The target is a stress-response A/B barrel domain-containing protein. The site addressed by this antibody Fv is a largely helical surface, where lysines and acidic residues surround exposed hydrophobic side chains.

Target sequence: MIKHIVMWKLKENDKDNDKFENAKTIKNKLESLNGVIPEIKYIEVGVNSEKFENNYDVVLVSEFDSFEDLDIYQKHPEHVKVGKFVKSVAEIRTAVDYEF

Starting Fv: VH: EVQLVQSGAEVKKPGESLKISCKGSGYTFTEHSIGWVRQMPGKGLEWMGIINPKYGFSRYSPSFQGQVTISADKSITTAYLQWSSLKASDTAMYYCAREGDWWDYFALDLWGQGTLVTVSS VL: DIVMTQTPLSSPVTLGQPASISCRSSQSSDDDDDDLFRSWLQQRPGQPPRLLIYEASERASGVPDRFSGSGAGTDFTLKISRVEAEDVGVYYCMQSLQYPYTFGGGTKVEIK

Modelled complex:
């Protein structure tokens, strides 16, 4: 199985919403892919506690049967639409993908 | 300069093997999939399949599944299209094309110059 | 597979006049954003294809503003507001919504 973990640091300067509201929106959009994209075997999005201001703001923890299924997920139209929102509000992205 | 450069024209006989290449440069090769497109003489474009060079996984159009092998060597930023046994009906122009980023909705944003393959009986 | 049907097959145009190319997708969109997985390619005589339009309506870098794309659902259109001699070639619509990616049959634009 594949573990796909992504962390984002969000932009502070947003015309429409603050960073905390954008983190919640990312959580809602990404977790809503569960049951829509069958390759997702596990998905959880965490929002960093406001107590820890120097941490990254959002974490995705997800699992797939294979790297091929991860690629199918990443290229899935519904994921691409969510990814466009994330790109509009994110400053830094980092990721780890590993077999377990 | 961002480009895809393909190997030169080939003249082959039926039953021979062939491997043609597509070298990417000027961009991070592993961040973009490379597709292969066939254009038979006087005809339109046909998507044959694609490879994600980061993971090495290929996907094929049903019409080409089992007919060709698509591979890549990320250490030399090169994708390949390969036949084990050519047919006269394989005579065509073959293009490699880069899949754009997800924010461009995977448009084929960069094309190689083409490799003409002629298989004469 | 999503079938892309182009009309017309050939578009002879007087220099400086407009051209309009239609593309119909066999699969109706369930979501407005699915329309963004549409692009247009230009293939000049003896040349490889090049990207003209992506996201249904966005011009690729270096593409003159006389080219415009539009459409929603199953119906997509490429327009050339004033055809120039360099616009001679074959134009293809393409979908990248799902594998296998598919192309329209092509429309030849030529000067009459």
């Amino acid at each position: 199985m594949i573990k796909h973990i992504v962390m984002w640091k969000l932009k502070e300067n947003d015309k429409d919403n603050d960073k905390f509201e954008n983190a919640k929106t990312i959580k809602n959009k990404l977790e809503s892919l569960n049951g829509v994209i069958p390759e997702i075997k596990y998905i959880e999005v965490g929002v960093n506690s406001e107590k820890f201001e120097n941490n990254y703001d959002v974490v995705l923890v997800s699992e797939f049967d294979s790297f091929e299924d991860l690629d199918i997920y990443q290229k899935h139209p519904e994921h691409v639409k969510v990814g466009k929102f994330v790109k509009s509000v994110a400053e830094i992205r980092t990721a780890v993908d590993y077999e377990f | 300069e961002v480009q895809l450069v393909q190997s030169g024209a080939e003249v082959k006989k039926p039953g021979e093997s062939l491997k043609i290449s597509c070298k990417g440069s000027g961009y991070t090769f592993t961040e973009h999939s490379i597709g292969w497109v066939r254009q038979m003489p006087g005809k339109g474009l046909e998507w044959m399949g694609i490879i994600n060079p980061k993971y090495g996984f290929s996907r094929y159009s049903p019409s080409f599944q089992g007919q060709v092998t698509i591979s890549a060597d990320k250490s030399i930023t090169t994708a390949y299209l390969q036949w084990s046994s050519l047919k006269a009906s394989d005579t065509a122009m073959y293009y490699c094309a880069r899949e754009g980023d997800w924010w461009d909705y995977f448009a084929l944003d960069l094309w190689g110059q083409g490799t003409l393959v002629t298989v004469s009986s | 597979d999503i079938v892309m049907t182009q009309t017309p097959l050939s578009s002879p145009v007087t220099l400086g006049q407009p051209a309009s190319i239609s593309c119909r997708s066999s699969q109706s969109s369930d979501d407005d954003d699915d329309d963004l997985f549409r692009s247009w390619l230009q293939q000049r005589p003896g040349q490889p294809p090049r990207l003209l339009i992506y996201e249904a309506s966005e011009r690729a870098s270096g593409v003159p503003d006389r080219f415009s794309g539009s459409g929603a659902g199953t119906d997509f259109t490429l327009k050339i507001s004033r055809v120039e001699a360099e616009d001679v070639g074959v134009y293809y619509c393409m979908q990248s919504l799902q594998y296998p990616y598919t192309f329209g049959g092509g429309t030849k634009v030529e000067i009459k």

Binding was never measured; all structures and outcomes came from a predictive model. Numbering is sequential along each chain rather than by an antibody scheme. Binder residues carry VH or VL, and unmarked residues are the target's.

In the starting model, CDR-H2 covered Phe67, Glu68 and Asp71, CDR-H3 aromatics lay between Lys75 and Lys87, and VL carboxylates met Lys81 and Lys84. This Fv was the first baseline, the running best from which each design was made and against which it was judged.

Replacing VH Tyr55 with Leu and VH Phe57 with Tyr, both in CDR-H2, was predicted to be harmful. The leucine still touched Phe67, but the new tyrosine left it and kept only Glu68, suggesting poorer coverage of that hydrophobic ring.

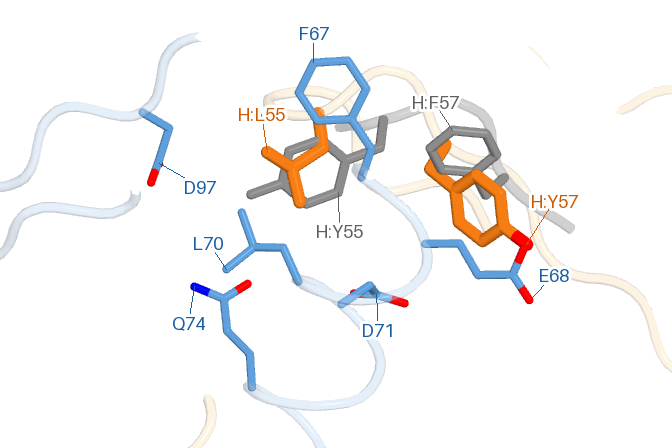
VH Tyr55 to Leu and VH Phe57 to Tyr near Phe67 and Glu68, with old side chains gray, new ones orange and target residues blue. These views use one predicted model apiece and draw its polar contacts as dashes; the text follows the consensus of the predictions, so the two can differ.

VH Tyr55 to Asn with VH Arg59 to Leu was expected to hurt. The asparagine stayed against Phe67, but the leucine gave up a CDR-H2 salt bridge to Asp71. The pose shifted and hydrogen bonds to Asp71 and Lys75 disappeared, so the cost may have been distributed.

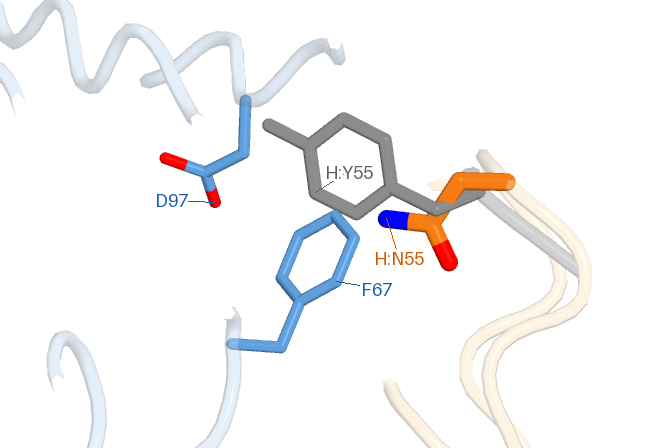
VH Tyr55 to Asn beside Phe67 and Asp97, with the old binder laid onto the new pose.

The combination of VH Tyr55 to Pro, VH Phe57 to Tyr and, in CDR-L1, VL Phe37 to Tyr was predicted to diminish binding sharply. The original rings had covered Phe67, Glu68, Pro77 and Val80. Proline may have distorted CDR-H2, but the complex was too uncertain to interpret.

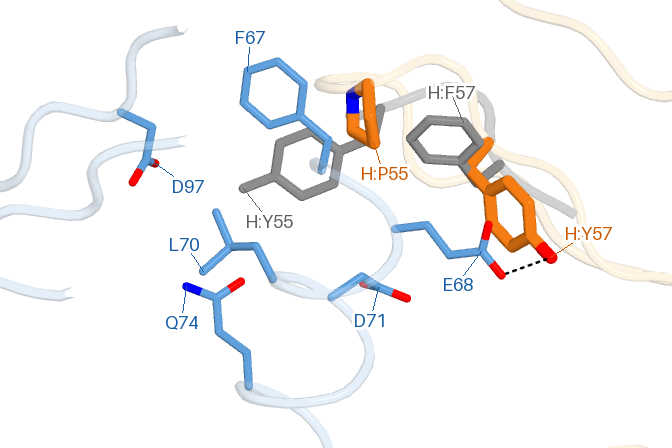
VH Phe57 to Tyr and VH Tyr55 to Pro near Phe67, Glu68 and Asp71.

In CDR-H3, VH Tyr105 to Trp and VH Phe106 to Tyr, joined by VL Phe37 to His, were expected to hurt. Both VH rings stayed engaged, the tyrosine hydrogen bonding to the Gln74 backbone. The histidine, however, let go of Pro77 and Val80, and VL Asp34 lost its salt bridge to Lys81, which probably outweighed the gains.

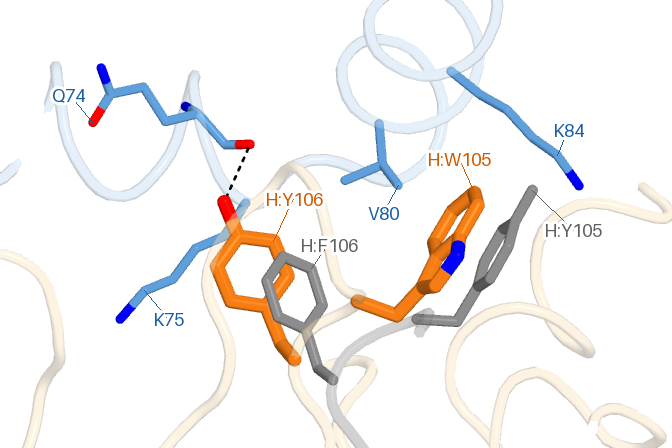
VH Phe106 to Tyr and VH Tyr105 to Trp among Gln74, Lys75, Val80 and Lys84.

VH Ser33 to Asp in CDR-H1, with VH Trp102 to Tyr and VH Phe106 to Asn in CDR-H3, was predicted to boost binding and became the baseline. The aspartate turned a hydrogen bond with Lys75 into a salt bridge, albeit near the like-charged Asp71. Both smaller CDR-H3 residues lost steady contact, while VH Trp103 gained Val86 and Arg93. Less bulk may have let the loop resettle, though no replacement was isolated.

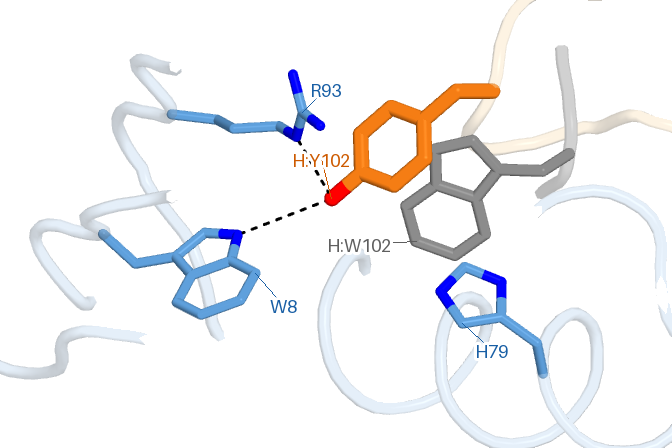
VH Trp102 to Tyr near Trp8, His79 and Arg93, with the old binder laid onto the new pose.

A design pairing VH Trp103 to Val with VL Phe37 to Ile was predicted to be harmful. The tryptophan had reached Trp8, Val86 and Arg93, whereas valine met only Lys87, and isoleucine fell away from Pro77 and Val80. These branched side chains apparently lacked the reach of the rings.

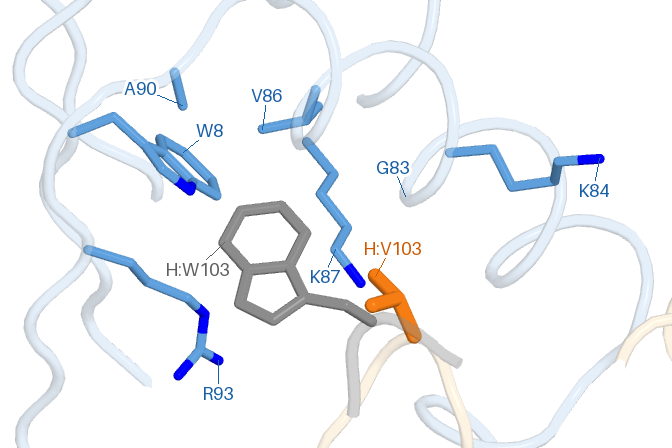
VH Trp103 to Val with Trp8, Val86, Lys87 and Arg93.

Together, VH Asp33 to Ile, VH Tyr55 to Leu and VH Asp104 to Tyr were expected to hurt badly. In the baseline, VH Asp33 paired with Lys75, VH Tyr55 hydrogen bonded to Asp97, and VH Asp104 grazed Lys87. Aliphatic side chains cannot make such polar bonds, but without a reliable pose that explanation remained tentative.

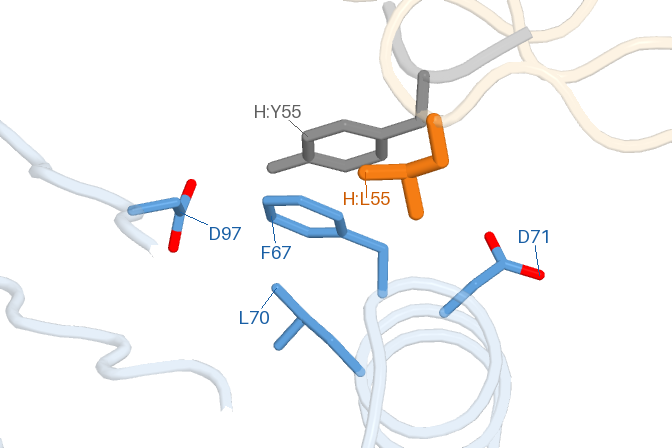
VH Tyr55 to Leu near Phe67, Leu70 and Asp97.

VH Phe57 to Tyr, VL Phe37 to Asn and, in CDR-L3, VL Tyr99 to Ala were predicted to be very harmful. The new tyrosine hydrogen bonded to Asp71 but left Phe67 and Glu68. The VL replacements shed contacts with Pro77, Val80 and Lys75, so both chains seemed to lose hydrophobic footing.

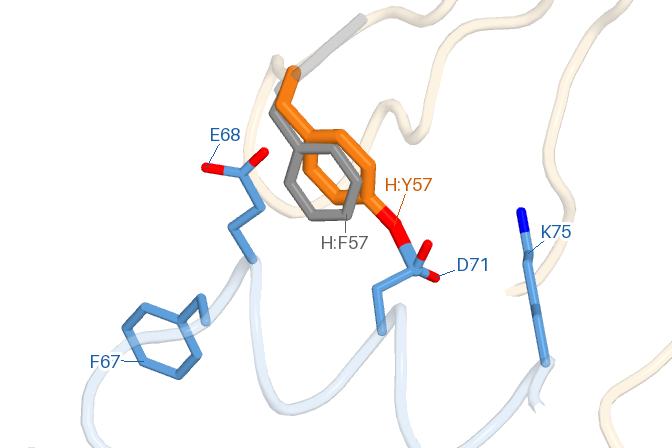
VH Phe57 to Tyr with Phe67, Glu68 and Asp71.

Combining VL Leu36 to Gln with VL Tyr99 to Trp was predicted to be harmless, and the baseline stood. In CDR-L1, glutamine lay along Lys81 and Lys84 as leucine had. The tryptophan dropped a hydrogen bond to Lys75, and VH Arg59 and VH Glu99 lost their salt bridges, at little apparent cost.

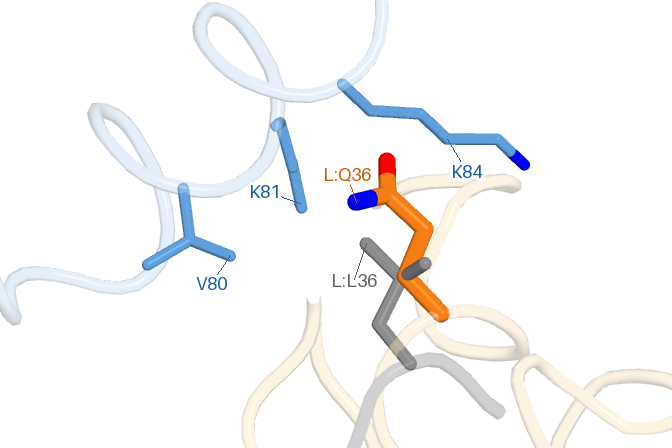
VL Leu36 to Gln beside Lys81 and Lys84.

VH Phe57 to Lys, VH Trp103 to Arg and VH Tyr105 to Asp were predicted to diminish binding greatly. The lysine lost Phe67, and the arginine put positive charge beside Arg93 while abandoning Trp8 and Val86. Lost packing and repulsion were plausible causes; VH position 105 had no stable contact before or after.

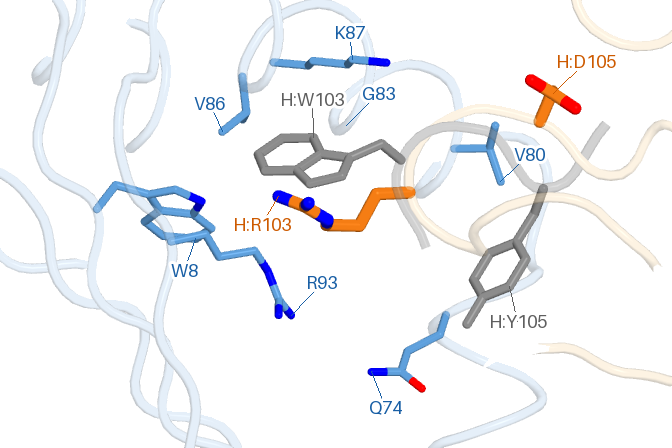
VH Trp103 to Arg and VH Tyr105 to Asp with Trp8, Gln74, Val86 and Arg93.

With VH Tyr55 to Thr, VH Arg59 to Tyr and VL Tyr99 to Gly, the design was expected to hurt binding severely. Threonine kept Phe67, but the polar links from these positions to Asp97, Asp71 and Lys75 all vanished, and their shares of the cost could not be separated.

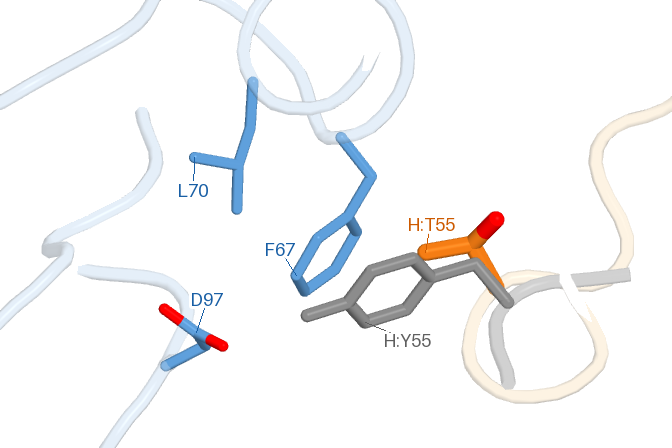
VH Tyr55 to Thr near Phe67, Leu70 and Asp97.

VH Phe57 to Tyr alongside VL Phe37 to Ile was predicted to diminish binding. Tyrosine again exchanged Phe67 and Glu68 for a hydrogen bond to Asp71, while isoleucine only brushed Pro77. The added bond seemed poor compensation for the lost packing.

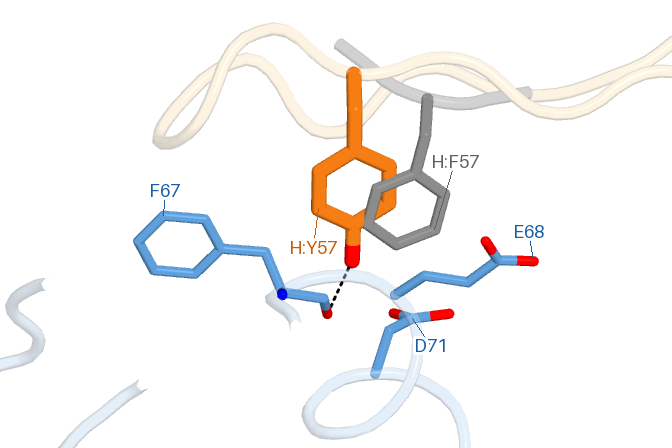
VH Phe57 to Tyr beside Phe67, Glu68 and Asp71.

The CDR-H3 replacements VH Tyr105 to Phe and VH Ala107 to Ile were expected to help, and were carried forward. Neither position had held a steady contact; now the ring rested against Gln74 and Lys75, the isoleucine grazed Lys84, and VH Trp103 reached Ala90. This packing apparently outweighed the loss of bonds from VH Glu99 and VL Tyr99 to Lys75.

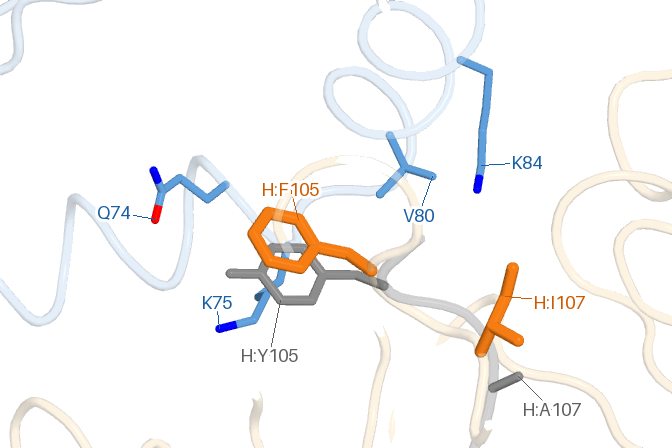
VH Tyr105 to Phe and VH Ala107 to Ile with Gln74, Lys75 and Lys84.

VH Asn106 to His with VL Tyr99 to Gln was expected to make little difference and was not kept. Histidine sat more firmly on Val80 and hydrogen bonded to the Lys75 backbone, while glutamine lost a marginal touch on Lys75. The added contacts brought no evident benefit.

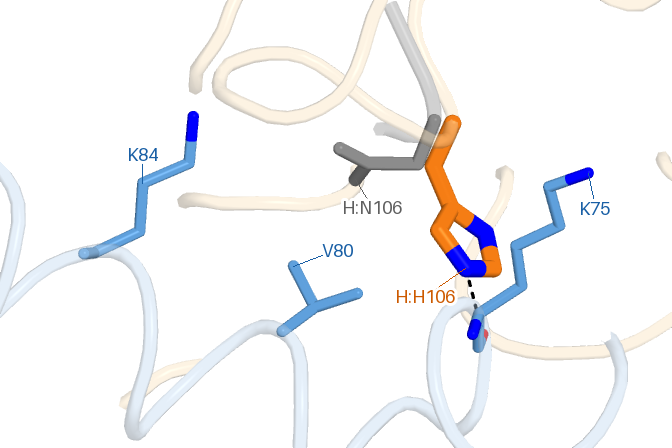
VH Asn106 to His near Lys75, Val80 and Lys84.

Pairing VH Tyr102 to Gln with VH Asp104 to Trp was predicted to be harmful. Glutamine preserved the contact with Arg93. The aspartate, however, had come to form salt bridges with Lys84 and Lys87, and a neutral indole against Lys87 was probably a poor substitute.

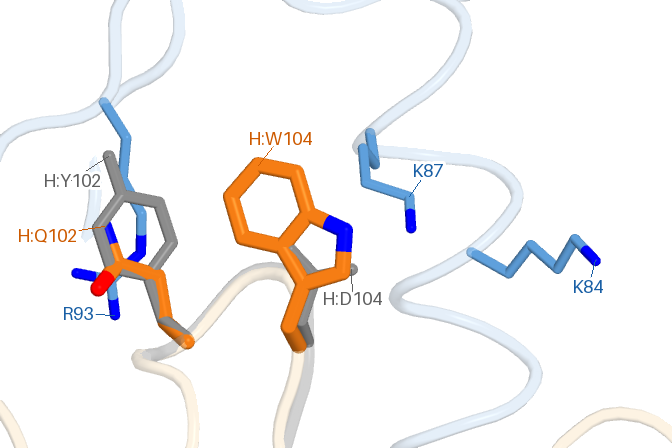
VH Asp104 to Trp and VH Tyr102 to Gln with Lys84, Lys87 and Arg93.

VH Arg59 to Lys and VL Leu36 to Tyr were predicted to be harmless, leaving the baseline unchanged. Tyrosine kept the contacts with Lys81 and Lys84, and the lysine missed Asp71, again suggesting that this salt bridge was dispensable.

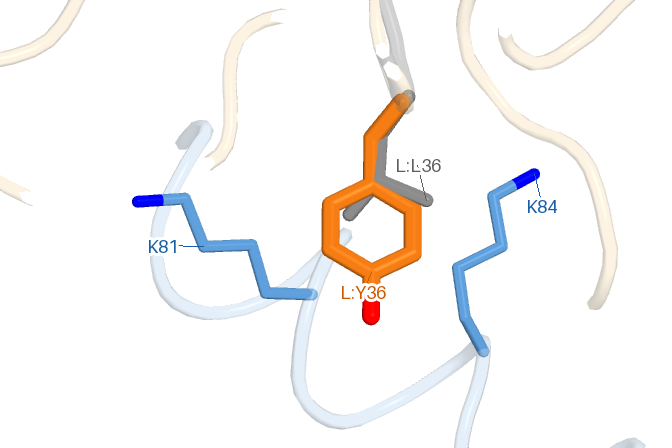
VL Leu36 to Tyr beside Lys81 and Lys84.

A design with VH Asp33 to Ser and VH Arg59 to Asn was expected neither to help nor to hurt, and was not retained. Serine hydrogen bonded to Lys75 while VH Glu99 took over the salt bridge, a seemingly even exchange. Asparagine did not reach Asp71.

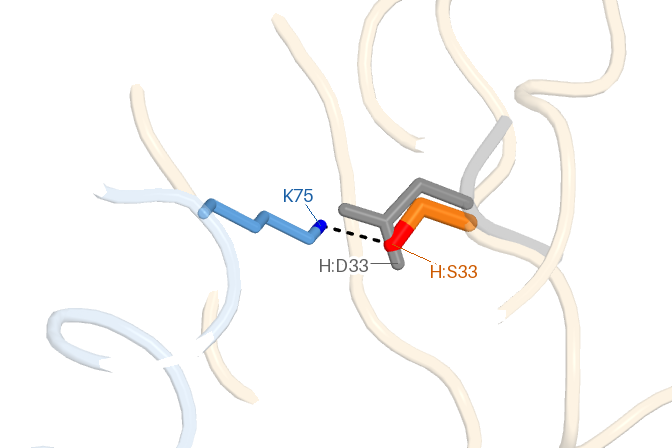
VH Asp33 to Ser next to Lys75.

VH Asp33 to Ser with VH Phe105 to Tyr was predicted to be helpful and became the baseline. The ring stayed against Gln74 and Lys75, serine hydrogen bonded to Lys75, and VH Glu99 regained its salt bridge and nestled against that lysine. Removing a carboxylate near Asp71 may have contributed, although the same serine had brought no net gain alongside VH Asn59.

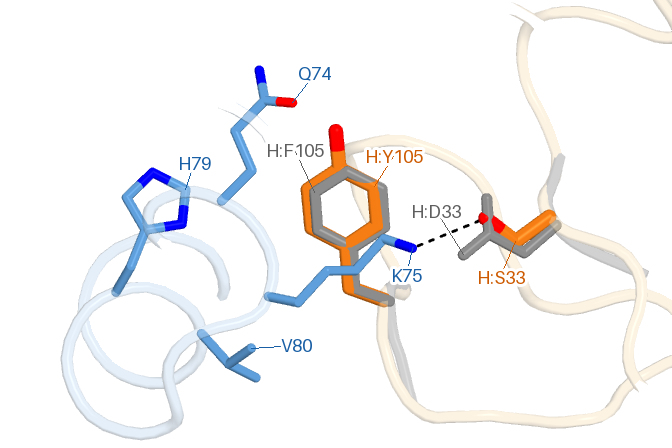
VH Phe105 to Tyr and VH Asp33 to Ser with Gln74, Lys75, His79 and Val80.

That design was the best overall, and was predicted to bind far better than the start. Its net replacements were VH Trp102 to Tyr, VH Phe106 to Asn and VH Ala107 to Ile.

Final Fv: VH: EVQLVQSGAEVKKPGESLKISCKGSGYTFTEHSIGWVRQMPGKGLEWMGIINPKYGFSRYSPSFQGQVTISADKSITTAYLQWSSLKASDTAMYYCAREGDYWDYNILDLWGQGTLVTVSS VL: DIVMTQTPLSSPVTLGQPASISCRSSQSSDDDDDDLFRSWLQQRPGQPPRLLIYEASERASGVPDRFSGSGAGTDFTLKISRVEAEDVGVYYCMQSLQYPYTFGGGTKVEIK

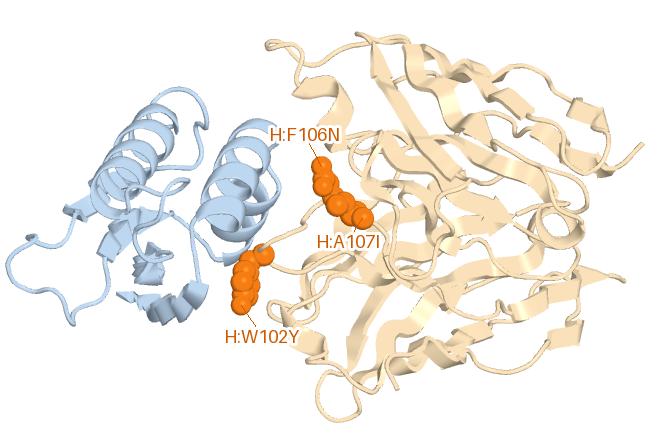
The final complex, with the target pale blue, the binder pale orange and side chains that differ from the start as orange spheres.

Against this target, the predictions favored aromatic anchors: VH Tyr55 and VH Phe57 over Phe67, VH Trp103 against Val86, Ala90 and Arg93, VH Tyr105 along Gln74 and Lys75, and VL Phe37 over Pro77 and Val80. They also favored polar or acidic partners for the lysines, with VH Ser33 and VH Glu99 at Lys75, VH Asp104 between Lys84 and Lys87, and VL carboxylates at Lys81 and Lys84. VH position 59 and VL positions 36 and 99 tolerated some variety. Since replacements always came in groups, these preferences are inferences. The predictions argued against shrinking or charging the anchors, adding a hydroxyl to VH Phe57, placing positive charge beside Arg93, and putting hydrophobic side chains at VH positions 33 and 104.